# Exploring a nanobody's interface with a phosphopantetheinyl transferase

The target is a 4'-phosphopantetheinyl transferase family protein from Flavobacteriaceae, possibly just one domain of it.

Target sequence: MPLYKTIKPNSYTSIFVWKIEESFDELLENTPLTERSENRLLSMKSELHQRGFLSVRHLLKAAGYNDFDLYYTDNGKPHLKDGNHISITHSFTFSALIISDIEVGIDIEKNREKIKIIQHKFVNFERGFIHEDDD

Starting nanobody (VHH): QVQLVETGGGLVQPGGSLRLSCAASGFDISKSRLGWARQVPGKGLEWVSYIIKSGRTLYQDSVKGRFTISRDNAKSTVYLQMNSLKPEDTAVYYCATISYDEETGNLTGSWGQGTQVTVSS

The site is largely helical, mixing hydrophobic target residues (F24, L28, L42) with acidic ones (D25, E29, E35, E38, E47). Numbering runs sequentially along each chain and follows no antibody scheme. Every mutation is in the binder, and each variant is built on and compared with the current lead, the best design so far. All structures and binding effects here are computed, not measured.

## 1. R33Y/L107G

In CDR1, R33 rests against target F24 and forms salt bridges with target D25 and E47, while L107 in CDR3 also touches E47. How would you describe the impact of R33Y/L107G on binding?

Strongly negative, the prediction says. No reliable binding pose emerges. Tyrosine cannot replace the salt bridges and glycine has no side chain to pack, so either could be responsible.

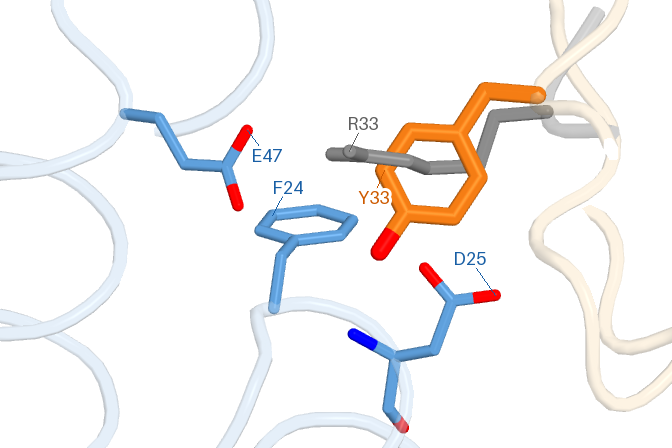
R33Y is laid onto the lead's pose beside target F24, D25 and E47, with the old side chain gray, the new one orange and the target's residues blue. Each close-up shows one of several predicted models, with close polar atoms joined by dashes; the text goes by what most predictions agree on, which may be fewer bonds.

## 2. R33K/G105R

The binder's salt-bridging R33 now becomes lysine, and G105, whose backbone hydrogen-bonds to that of target E47, becomes arginine. Does R33K/G105R improve binding, or is it a liability?

It's predicted to be a serious liability, and the nanobody's placement becomes uncertain. Lysine keeps the charge but may not span both acids, while arginine may distort a loop shape that glycine permits.

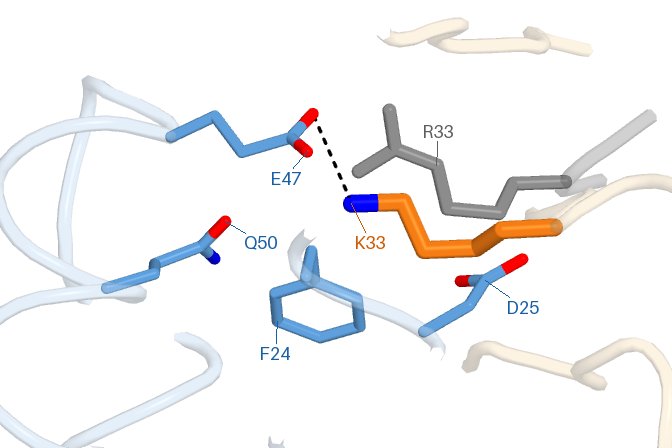
R33K is shown with target F24, D25, E47 and Q50.

## 3. Y100F/L107F

Y100 and L107 in CDR3 both lie against target E47. Might the Y100F/L107F variant be expected to bind the target more poorly?

No; it is expected to bind better, and it becomes the current lead. F100 keeps the contact with target E47, suggesting that the hydroxyl is dispensable, while F107 finds no lasting partner. These contacts do not explain the gain.

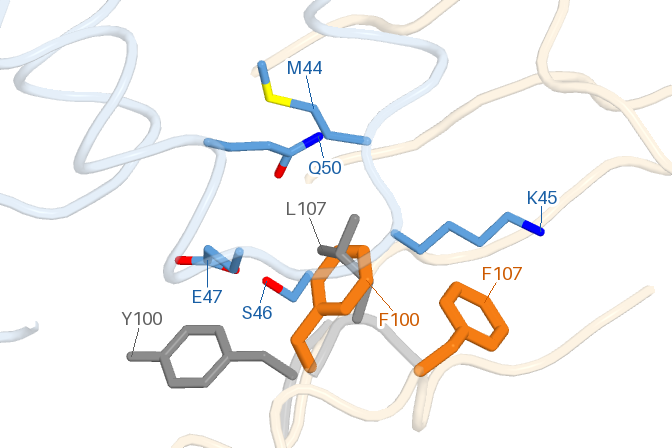
Y100F/L107F appears beside target M44, K45, S46 and E47.

## 4. Y50F/L58F

In CDR2, Y50 sits against target F24 and L42, and L58 against target L28, E38 and L42. After Y50F/L58F, how well does this binder bind?

Probably far less well than before, with no dependable pose predicted. The lost hydroxyl may matter, or a rigid ring at binder position 58 may crowd the hydrophobic patch.

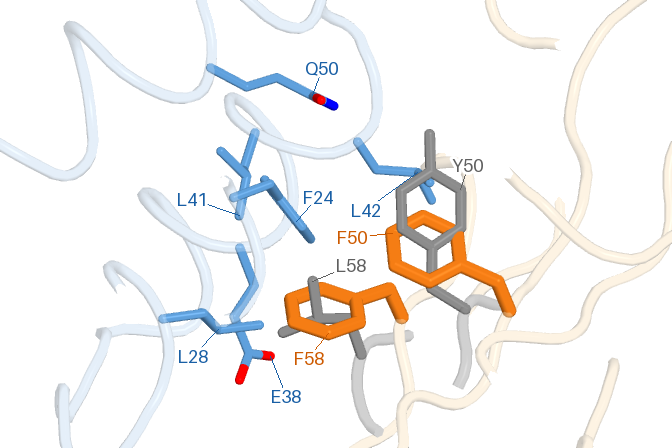
Y50F/L58F is drawn with target F24, L28, E38 and L42.

## 5. I52L/G105L

Binder I52 contacts target F24, D25 and L28, while G105 in the current lead only grazes target K45, S46 and E47. What impact would you expect I52L/G105L to have on binding?

A large negative one is predicted, and the complex cannot be modelled with confidence. Moving the side chain's branch point could spoil the fit at position 52, or replacing glycine could strain CDR3.

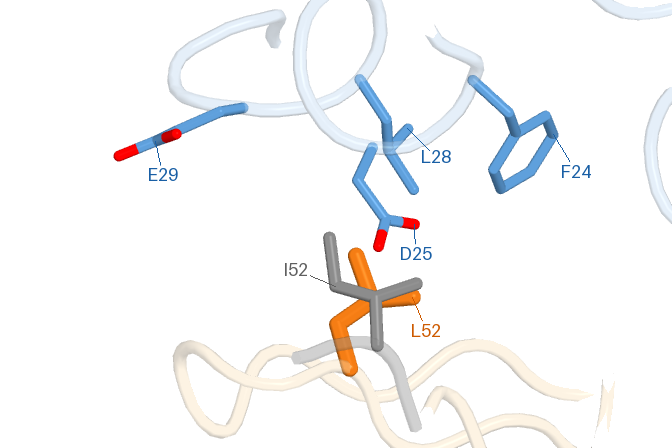
I52L sits among target F24, D25, L28 and E29.

## 6. L58I

This time binder L58, which meets target L28, E38 and L42, changes alone. Does L58I improve binding, or is it a liability?

It improves predicted binding and is carried forward. I58 keeps those contacts and adds target L41, while binder I52 now reaches target E29. Branching closer to the backbone seems to fit the same hydrophobic bulk more snugly against this helical surface.

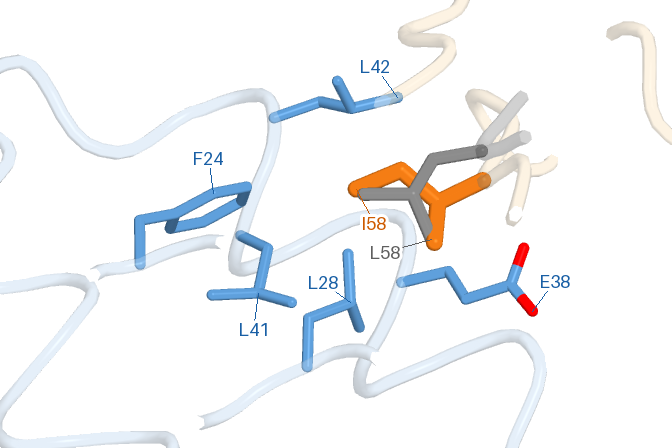
L58I is shown with target L28, E38, L41 and L42.

## 7. Y50L/Y59N

Binder Y50 leans on target F24 and L42, and the backbone of binder Y59 hydrogen-bonds to target E38. Might Y50L/Y59N be expected to bind more poorly?

Yes, poorer binding is expected, so the lead stands. L50 keeps both hydrophobic partners, but N59 loses the hydrogen bond and only brushes target E38 and L42. That loss may contribute, as may leucine's smaller packing surface.

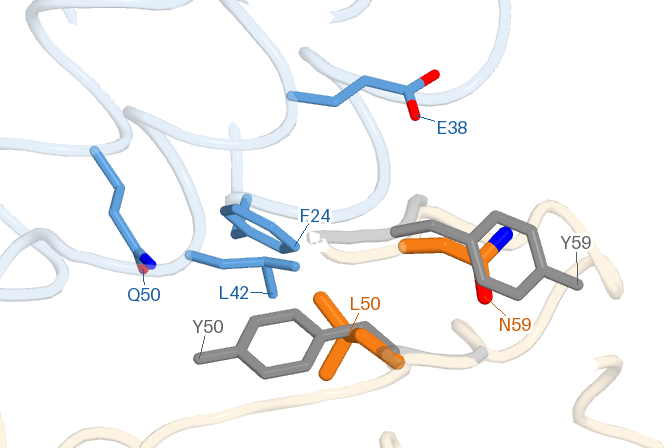
Y50L/Y59N appears with target F24, E38 and L42.

## 8. Y50R/F100S

Two binder rings are replaced here: Y50, which touches target F24 and L42, and F100, which touches target E47. After Y50R/F100S, how well does the nanobody bind?

Much less well, by prediction, and without a trustworthy pose. Arginine would bring a charge to a hydrophobic patch, and serine would remove most of the packing at position 100. Either is a plausible cause.

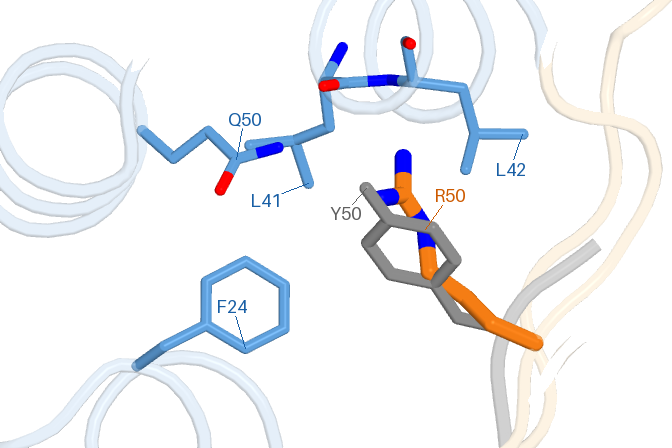
R50 from Y50R is overlaid on the lead's pose near target F24, L41 and L42.

## 9. Y50N/K53F

Binder Y50, the partner of target F24 and L42, now changes along with K53, which lies against target D25 and hydrogen-bonds to it through its own backbone. How would you describe the impact of Y50N/K53F?

Very negative, according to the modelling, which finds no convincing arrangement. Asparagine is probably too small and polar to stand in for the ring, while F53 removes a positive charge beside an acidic surface.

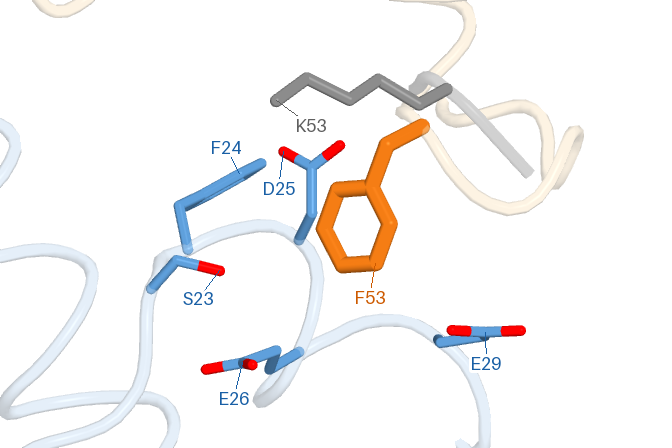
K53F is placed on the lead's pose beside target D25, E26 and E29.

## 10. R56Y/I58Y

Binder R56 rests on target L28 and hydrogen-bonds to the target backbone at L28, E29 and T31. Binder I58 nestles among target L28, E38, L41 and L42. Is R56Y/I58Y an improvement or a liability?

It's a major predicted liability, leaving the binding mode unresolved. Tyrosine cannot reproduce arginine's fan of hydrogen-bond donors, and a ring may again be too bulky at position 58.

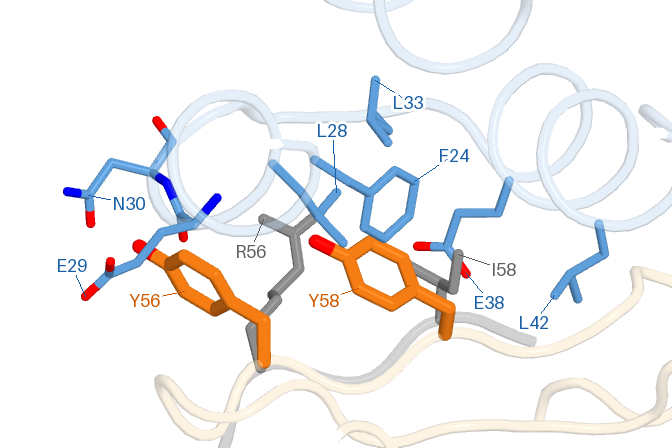
R56Y/I58Y is superimposed on the lead's pose with target L28, E29, E38 and L42.

## 11. S32Y/F107R

Neither S32 in CDR1 nor F107 in CDR3 touches the target consistently. Might S32Y/F107R be expected to bind more poorly?

No; better binding is predicted, and this variant takes over as the current lead. R107 hydrogen-bonds to the target backbone at M44 and K45 and lies along target K45 and E47. Binder F100 also picks up target L48. Y32 has no stable contact, so arginine is the likelier contributor, though this pairing cannot separate the two.

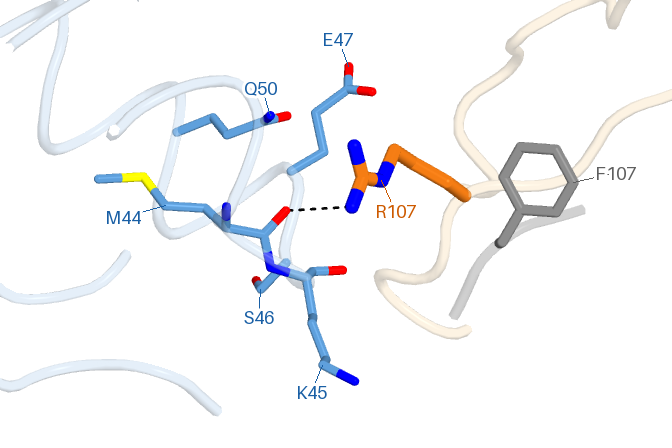
F107R is drawn beside target M44, K45, S46 and E47.

## 12. S54N/R56N

Binder S54 touches target E29, and binder R56 holds the target backbone at L28, E29 and T31. After S54N/R56N, how well does this binder bind?

It is expected to bind far less well, and no clear pose is found. Asparagine can donate hydrogen bonds but probably lacks arginine's reach, and at position 54 it may need more room than serine.

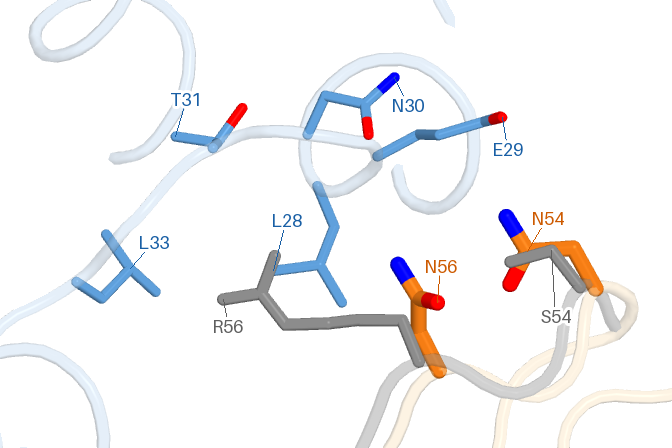
S54N/R56N appears near target L28, E29, N30 and T31.

## 13. Y59K

Binder Y59 uses its backbone to hydrogen-bond with target E38. How would you describe the impact of Y59K on binding?

Negative, in the prediction, so the lead is unchanged. K59 keeps the backbone bond, but nearby binder D61 loses a hydrogen bond to target N39. The tyrosine ring may help position the adjoining framework.

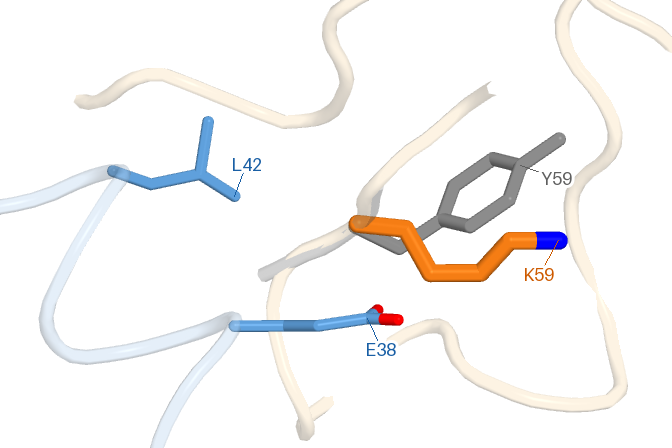
Y59K is shown with target E38 and L42.

## 14. I52P/I58D

Binder I52 contacts target F24, D25, L28 and E29, while binder I58 contacts target L28, E38, L41 and L42. Does I52P/I58D improve binding, or is it a liability?

It's a severe liability as modelled, with no credible pose. Proline may bend CDR2 out of shape, and aspartate would put a negative charge among leucines and next to target E38.

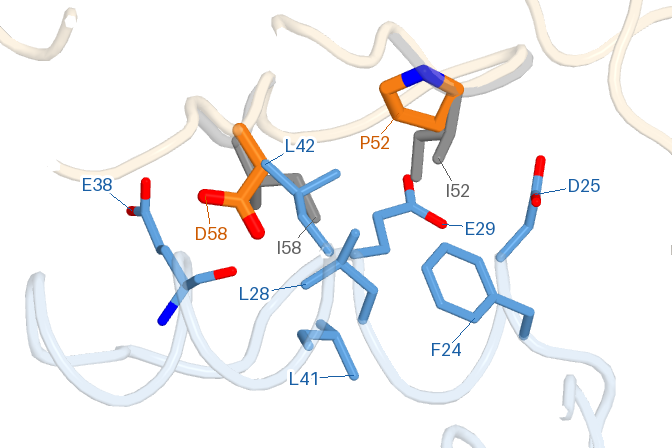
I52P/I58D is laid over the lead's pose with target F24, L28, E38 and L42.

## 15. R107Q

Binder R107 hydrogen-bonds to the backbone of target M44 and K45 and presses against target K45 and E47. Might R107Q be expected to bind more poorly?

Yes, much poorer binding is expected. Q107 merely skims target K45, and binder E102 loses its salt bridge with target R51. This single mutation shows that the arginine matters in the current lead, probably because its length and hydrogen-bond donors anchor CDR3.

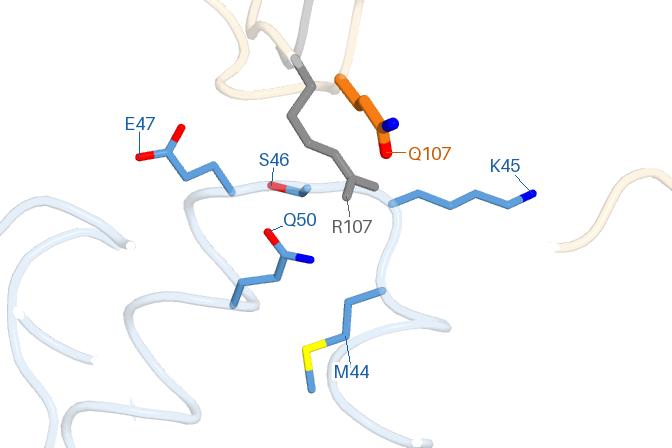
R107Q is drawn with target M44, K45, S46 and E47.

## What this target wants from a binder

The best design is variant 11, which carries S32Y/L58I/Y100F/L107R relative to the start. It is predicted to bind far better than the starting nanobody, with a confidently modelled interface.

Final sequence: QVQLVETGGGLVQPGGSLRLSCAASGFDISKYRLGWARQVPGKGLEWVSYIIKSGRTIYQDSVKGRFTISRDNAKSTVYLQMNSLKPEDTAVYYCATISFDEETGNRTGSWGQGTQVTVSS

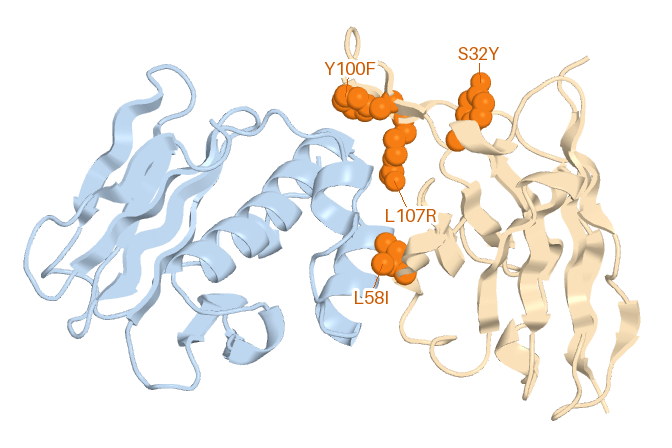
The final complex shows the target in pale blue and the binder in pale orange, with side chains that differ from the start as orange spheres.

The predictions favor a close hydrophobic fit over target F24, L28, L41 and L42, supplied by binder Y50, I52 and I58 with framework W47. Shape counts here, since isoleucine outperforms leucine at position 58. In CDR3, the ring of F100 covers target E47 and L48.

Around that core, they favor long, positively charged hydrogen-bond donors. Binder R33 pairs with target D25 and E47, while binder R56 and R107 grip the target's backbone. The evidence is most direct for R107, because the other two change only alongside a second mutation. Binder K64 and E102 add salt bridges to target E38 and R51, respectively, and binder Y59 appears to support the bond from binder D61 to target N39.

The predictions argue against rings or an acid at binder position 58, replacing Y50 or I52, exchanging the interface arginines, and adding bulk at G105, although most of these warnings rest on paired mutations. Even conservative-looking swaps can carry a large predicted cost at this site.